# Side-chain replacements in a minibinder against MshI

The target was MshI, a bacterial MSHA biogenesis protein, and the sequence used may represent one domain of it. Its site combined a helical surface with neighbouring strands, and the binder was a 93-residue minibinder.

Target sequence: MKQLFRRSAPGGQVGLLLAGDRIMLASLGNQPIFATRAINGPQEWSQAMGELFSRHGLAKSKVRVALAASLYQQVQIDKPAVPDAEMAGALPWAVKDYVNEPVLQLAMDYVDLPTPPAGRPRINVICVPKARVQQLADAVNQVATLEAIVSDELAMTALYEPDQTVRMLLWQPKGQDLQLLVFHQGGLCFSRQLRGFTALAGEHEPDAMLLDSLALEIQRSLDYLAGQLKLPELGQMQLAIASPFIGTLVRHMEQTFGFAVSAMANKAILSGVEYLSAYAAALGGEQ

Starting binder sequence: DRNASFRYFGFRDRDDFRDFIRRNPRVFRRVADLFFEDNFEAAFRALRRVFRDNGFDSDLLLDRDNARRAIFLFLAIKLDDDLGGRRYLLRGR

Folding the sequences together gives this model.
Amino acid sequence: MKQLFRRSAPGGQVGLLLAGDRIMLASLGNQPIFATRAINGPQEWSQAMGELFSRHGLAKSKVRVALAASLYQQVQIDKPAVPDAEMAGALPWAVKDYVNEPVLQLAMDYVDLPTPPAGRPRINVICVPKARVQQLADAVNQVATLEAIVSDELAMTALYEPDQTVRMLLWQPKGQDLQLLVFHQGGLCFSRQLRGFTALAGEHEPDAMLLDSLALEIQRSLDYLAGQLKLPELGQMQLAIASPFIGTLVRHMEQTFGFAVSAMANKAILSGVEYLSAYAAALGGEQ
Amino acid sequence: DRNASFRYFGFRDRDDFRDFIRRNPRVFRRVADLFFEDNFEAAFRALRRVFRDNGFDSDLLLDRDNARRAIFLFLAIKLDDDLGGRRYLLRGR
């Protein structure tokens, strides 16, 4: 006769995107919550999180954080051939020449690349200053429970089923560079920032030269996927671009490449493309 | 097993190796500094000496791959201690 075990914190799983200028929040409960706060740097994280969590009744939630790209470094290297107990000690030495800070001041962890070029084991090492990890953990743990910190790109893996289909996502919040992400079997196989395409997430219909340039960059990426990564043919392309002309973009890409193209549709996109990585981080907690 | 690497160098487990490091803090700081300066011979010589002086098999460390592995074990413990044993990064499962 007791239903007390049904009452958990509202939202269940909470995802946050953290950047220097904003926090994006997504909660996956029975009534999803999407909320944001503009900030003037990481020093405002604690107060902004306090306001967001209090306003939406999310105290003591389980939180997964996606970091915006400006807050982490990533380095792809050959996987050190060492036992697991030694791997954490090998990473700083292996990446020391590729990072912008003294390696012993960085927190590091890695993921295996799912389809490495030439078939050799390779890893993607994510590096975040130890002080930033502590600052972030202190801010979240004041109001909730921090479970994980991931890169915004890796968080997006949760958007796709871990099946055999090769899927491409073109992702662009307003005012940001376009990102091209490729997923296969539950892993992020390829990631590339496409410069010069800020106008796609703008107020004006994209002109033919911009669309031709985009098609060229997509084709170069497709050639790399087939030639170097040996991936199966692309089975799906989705667009998550903050554009009122998304339908025009979808039709142009379908006409150009001849495979299935669609605009991404989910609860986060209905609230705005800028919520997508926070939403994906929250989805990672339900798995 | 996580302790296999520590037993290879003559330690019972991770805690035994950590205690060894903590008894020799200045030497292990010097070993790390030399290693990251690419002064491998001096780093490995200092490591062999602290093993020998504490009754461990320093001859294992004449093999440069073994010496590097022992340094990686040391660094793994140091970095974990620096974070208070909490690991949030890349736990996106």

All structures and effects on binding described here came from a prediction model, and none from a laboratory experiment.

At the start, binder helix 6 ran from target E86 past G89 to K130, while F35 and F36 of binder helix 3 lay against target W93. The binder's C-terminal loop reached the target strands around D109 and I149. Each design was made from the running best and compared with it.

## Design 1: R69Y + L90G

R69Y + L90G ranked far worse than the starting binder. Binder R69, in helix 6, had formed a salt bridge with target E86. Binder L90, in the terminal loop, had rested against target D109, Y110 and I126 and shared a backbone hydrogen bond with I149. The new complex could not be placed reliably, so its contacts were unknown. Losing the charge or the leucine side chain could each have been costly.

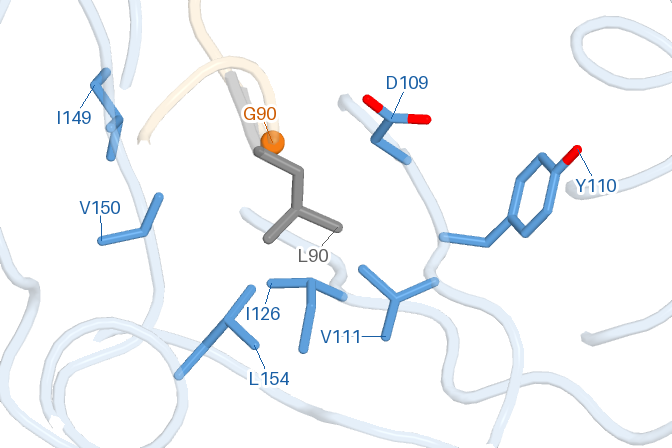
L90G is shown with target D109, Y110, I126 and I149, with the old side chain gray, the new residue orange and target residues blue. Dashes in these pictures mark polar contacts in a single prediction; the description keeps to bonds found in a majority of the models.

## Design 2: F35Y

F35Y gave a poorer predicted binder. In helix 3, tyrosine met target W93 as phenylalanine had, but binder F36 lost target K96 and binder F72 lost target W93. The added hydroxyl may have unsettled the aromatic cluster around the tryptophan.

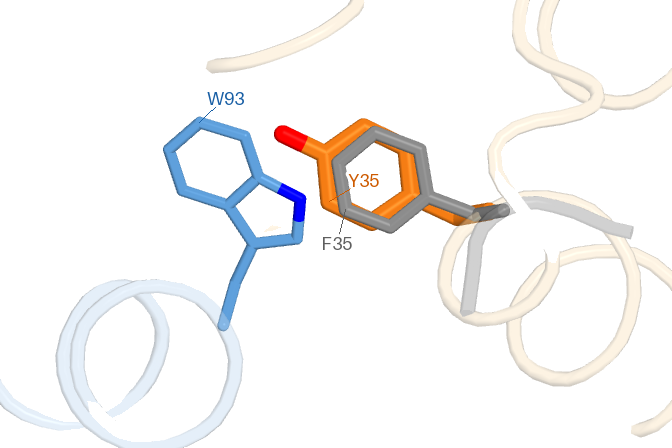
F35Y is shown beside target W93.

## Design 3: S5M

S5M was inferior by the score. Binder S5, in helix 1, had hydrogen-bonded to target E86, which methionine only grazed. Binder F72 also lost target V82, and binder L89 lost target D109 and I126. A small hydroxyl probably suited the carboxylate better than a long nonpolar chain did.

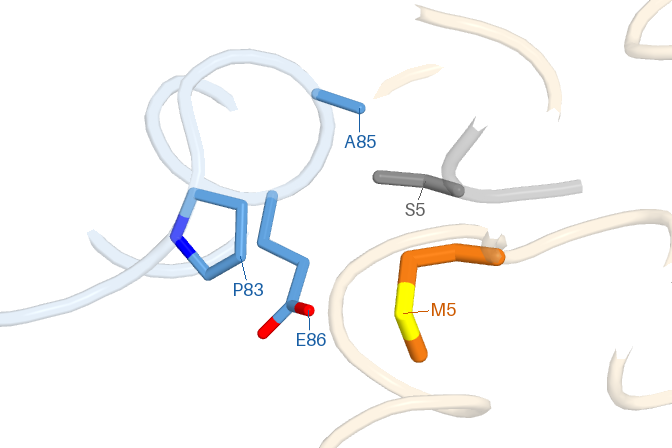
S5M is shown with target P83, A85 and E86.

## Design 4: F40L + R68Q

F40L + R68Q ranked better and became the running best. At binder position 40, in helix 4, leucine kept the contact with target W93. In helix 6, binder R68 had lacked a steady partner, and glutamine just brushed the same tryptophan. These small differences did not explain the gain, and neither replacement was tested alone.

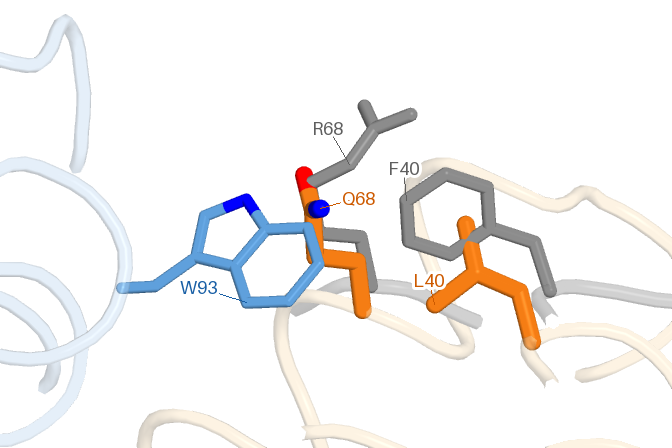
F40L + R68Q is shown with target W93.

## Design 5: F72H + G92D

With F72H + G92D, the design ranked worse than the new running best. Binder F72, in helix 6, had spanned target V82, E86, G89, A90 and W93, whereas histidine reached only G89 and A90. In the terminal loop, binder G92 had made a backbone hydrogen bond to target R64, which aspartate scarcely touched despite its opposite charge. Either the smaller, more polar ring or the lost bond could have been responsible.

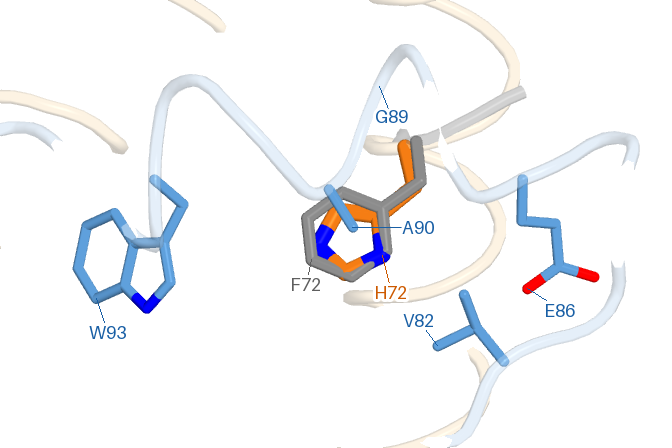
F72H is shown among target V82, E86, G89, A90 and W93.

## Design 6: L79K + R91S

L79K + R91S was a poorer predicted binder. In helix 6, binder L79 had leaned on target P92, while lysine hydrogen-bonded to the backbone of target M108. Binder R91, in the terminal loop, had begun with a salt bridge to target D109 but by now only skimmed target E147 and A148. Serine made a backbone hydrogen bond to that aspartate.

Elsewhere, binder L40 lost target W93, and target I149 lost both its backbone bond with binder Y88 and its contact with binder L89. Those losses may have outweighed the new bonds.

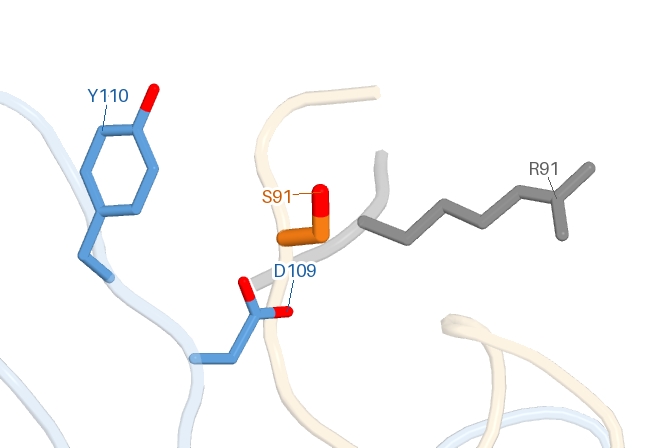
R91S is shown with target D109 and Y110, with the old binder overlaid on the new pose.

## Design 7: R91E

R91E ranked about the same and was not kept. Where the binder's arginine had brushed target E147 and A148, glutamate made glancing contact with target R64, A148 and V150. Tolerance of a charge reversal suggested that this side chain contributed little in that arrangement of the loop.

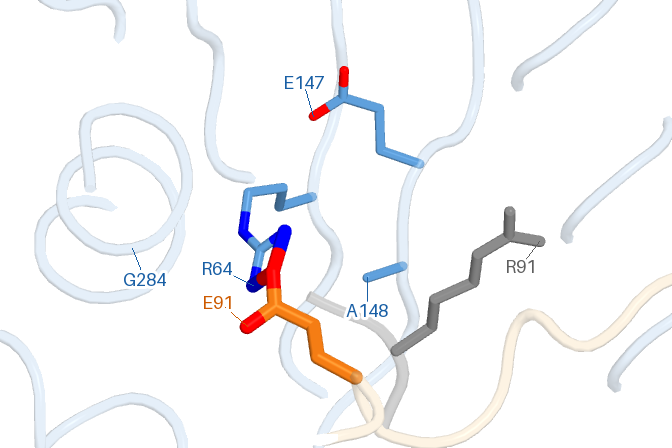
R91E is shown with target R64, E147, A148 and G284.

## Design 8: L79Q

L79Q was superior by the score and was carried forward with F40L + R68Q. The binder's leucine had contacted target P92. Glutamine instead lay against target A107 and K130 and hydrogen-bonded to the backbone of M108.

An amide can satisfy an exposed backbone group as leucine cannot, which plausibly explained the gain. Lysine had reached the same backbone in a design that ranked worse, but it brought a positive charge into the neighbourhood of target K130 and came with a second replacement.

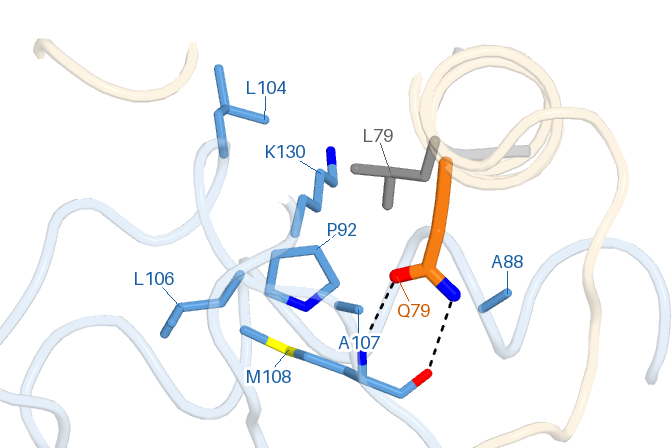
L79Q is shown with target P92, A107, M108 and K130.

## Design 9: L75E

L75E made a far poorer predicted binder. Binder L75, in helix 6, had covered target G89, whereas glutamate hardly met it and the binder shifted on the target. Glycine leaves a shallow patch on a helix that a nonpolar side chain can cover closely. A carboxylate there would probably have had to shed water with no charge partner in return.

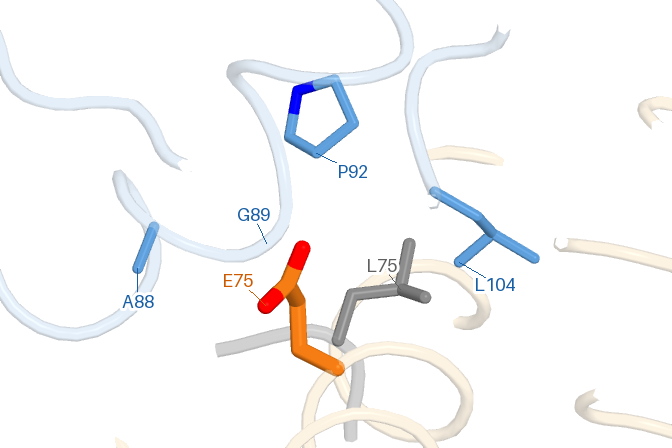
L75E is shown with target A88, G89, P92 and L104.

## Design 10: F72T + L83M

The pair F72T + L83M ranked far worse. Threonine at binder position 72 kept target E86, G89 and A90 but fell short of V82 and W93. Further along helix 6, methionine met target K130 and V133 just as leucine had.

Binder Q79 traded its bond to the target M108 backbone for bonds to the L106 backbone and K130, and binder K78 gained contact with target L104. The missing ring seemed the likelier cause, although it was not isolated.

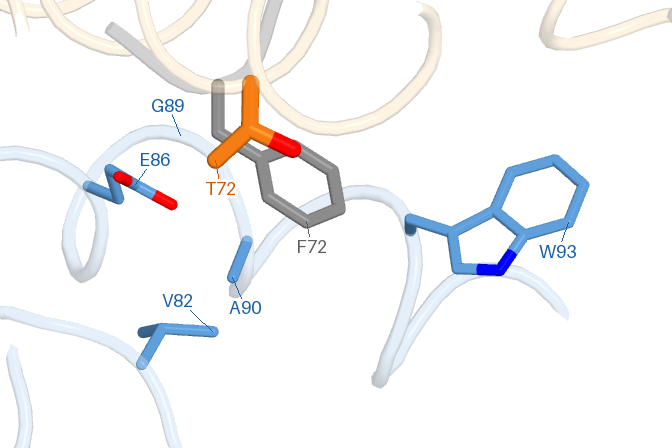
F72T is shown among target V82, E86, G89, A90 and W93.

## Design 11: R86L

R86L was roughly level by the score, and the running best stood. Binder R86, in the terminal loop, had only skirted target A137, N141 and L146. Leucine settled against target V133, Q134 and A137, but binder G92 lost its backbone bond to target R64. The gain and loss may have cancelled.

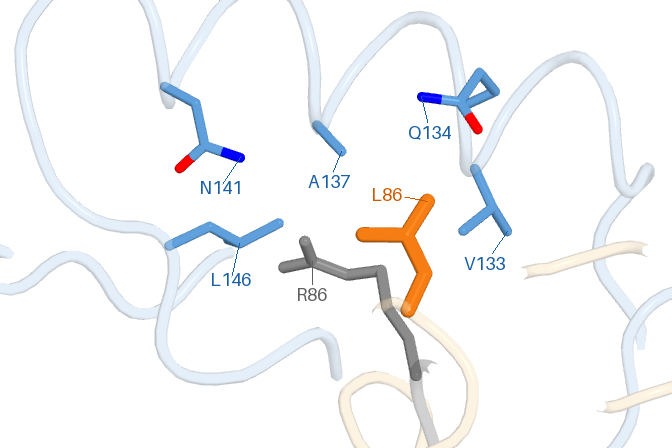
R86L is shown with target V133, Q134, A137, N141 and L146.

## Design 12: F36S + A76F

F36S + A76F was far inferior by the score. Binder F36 had covered target P92, W93, V103 and L104, while serine retained only a faint contact with L104. In helix 6, phenylalanine at binder position 76 found no partner beyond target A88, which alanine had already reached.

Binder S5 and F35 gained contacts with target E86 and L104 respectively, and binder D38 gained a salt bridge with target K96. Binder F6 lost target A85, and binder G92 lost its bond to target R64. Uncovering the hydrophobic patch probably hurt, though crowding at position 76 could also have contributed.

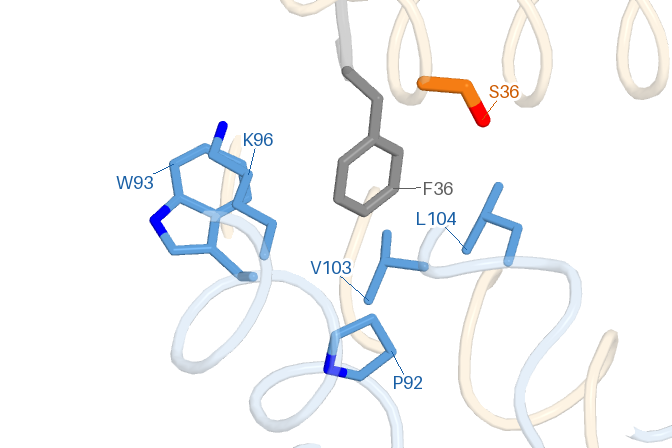
F36S is shown with target P92, W93, K96, V103 and L104.

## Design 13: Q79Y + L90V

Q79Y + L90V ranked worse. Tyrosine preserved the contacts of binder Q79, including the bond to the target M108 backbone. Binder L90 by now lay across target A107, M108, D109, I126 and V128. Valine kept the backbone bond with target I149 but otherwise rested only on A148.

Target V133 exchanged binder L83 for Y88, binder G92 lost its bond to target R64, and binder K78 no longer sat near the like charge of target K130. The contacts pointed to valine's shorter reach, without excluding a cost from tyrosine.

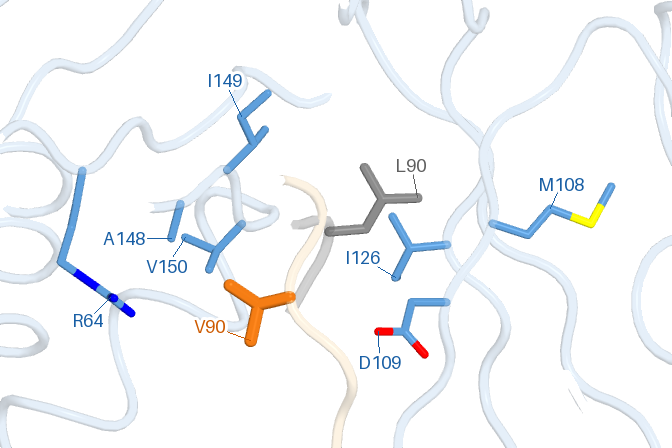
L90V is shown with target M108, D109, I126, A148 and I149.

## Design 14: F35V + R91K

F35V + R91K produced a poorer predicted binder. Valine still touched target W93, but neighbouring binder F36 lost that contact. In this running best, binder R91 was well engaged, meeting target V111, forming a salt bridge with D109 and hydrogen-bonding to the Y110 backbone. Lysine merely grazed target R64, E147 and A148, while binder S5 gained contact with target E86.

Arginine's branched head can bond to several groups at once, which may have mattered here, as may the lost ring. The neutral R91E result had come when the arginine was largely disengaged.

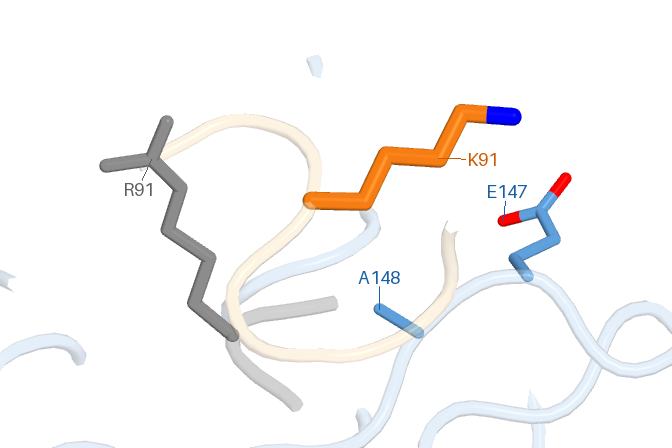
R91K is shown with target E147 and A148, with the old binder overlaid on the new pose.

## Design 15: Q68A + F72E

Q68A + F72E ranked far worse. Alanine gave up binder Q68's slight contact with target W93. Glutamate at binder position 72 kept target G89 and A90, lost V82 and W93, and put a negative charge beside E86. Binder F6 and L73 both lost target A85. Repulsion and lost nonpolar coverage at position 72 were the likeliest explanation, though Q68A could have added to it.

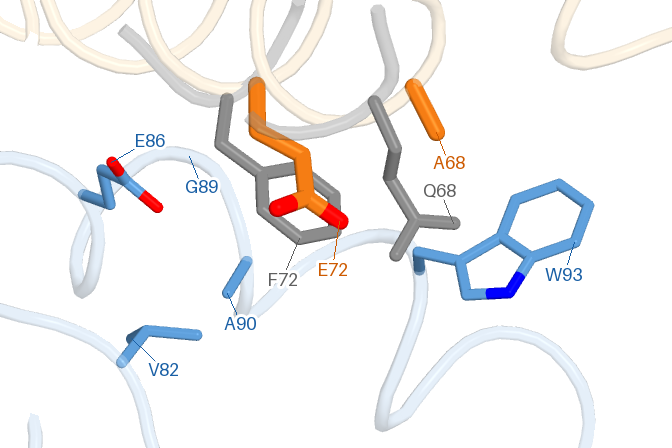
Q68A + F72E is shown with target V82, E86, G89, A90 and W93.

## The final design: F40L + R68Q + L79Q

Design 8, carrying F40L + R68Q + L79Q, was the best overall. It ranked far better than the start, and its interface was predicted with confidence.

Final binder sequence: DRNASFRYFGFRDRDDFRDFIRRNPRVFRRVADLFFEDNLEAAFRALRRVFRDNGFDSDLLLDRDNAQRAIFLFLAIKQDDDLGGRRYLLRGR

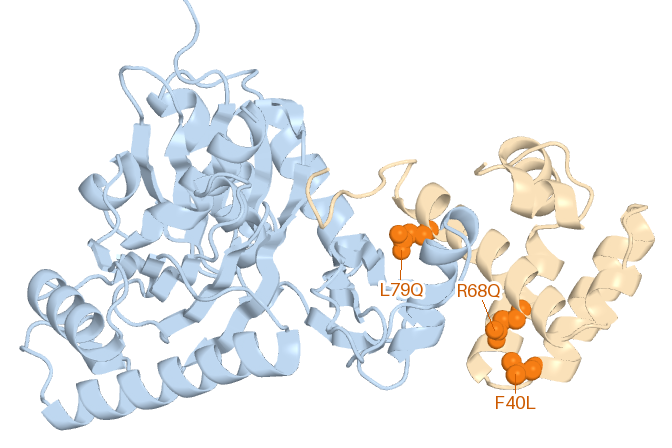
The whole final complex is shown with the target pale blue, the binder pale orange and the side chains of F40L + R68Q + L79Q as orange spheres.

## What MshI wanted from a binder

The predictions favored nonpolar coverage of the target surface around G89, P92 and W93, supplied by binder F35, F36, F72 and L75. Every design that changed one of these ranked worse, although only F35Y and L75E were tested alone. Binder L40 and Q68 were favored as a pair. Beside target E86, the favored design kept a positive partner in binder R69, and serine was preferred to methionine at binder position 5.

Along the target strands, the predictions favored a neutral glutamine at binder position 79, bonded to the target M108 backbone. They also favored keeping binder L90, with its reach to target I126 and V128 and its backbone bond to I149. Binder R91 appeared useful when it engaged target D109, while added nonpolar contact at binder position 86 brought no net gain.

The changes to avoid, by these predictions, were acidic side chains at binder positions 72 and 75 and, on the evidence of paired replacements, smaller ones at 35, 36, 72 and 90.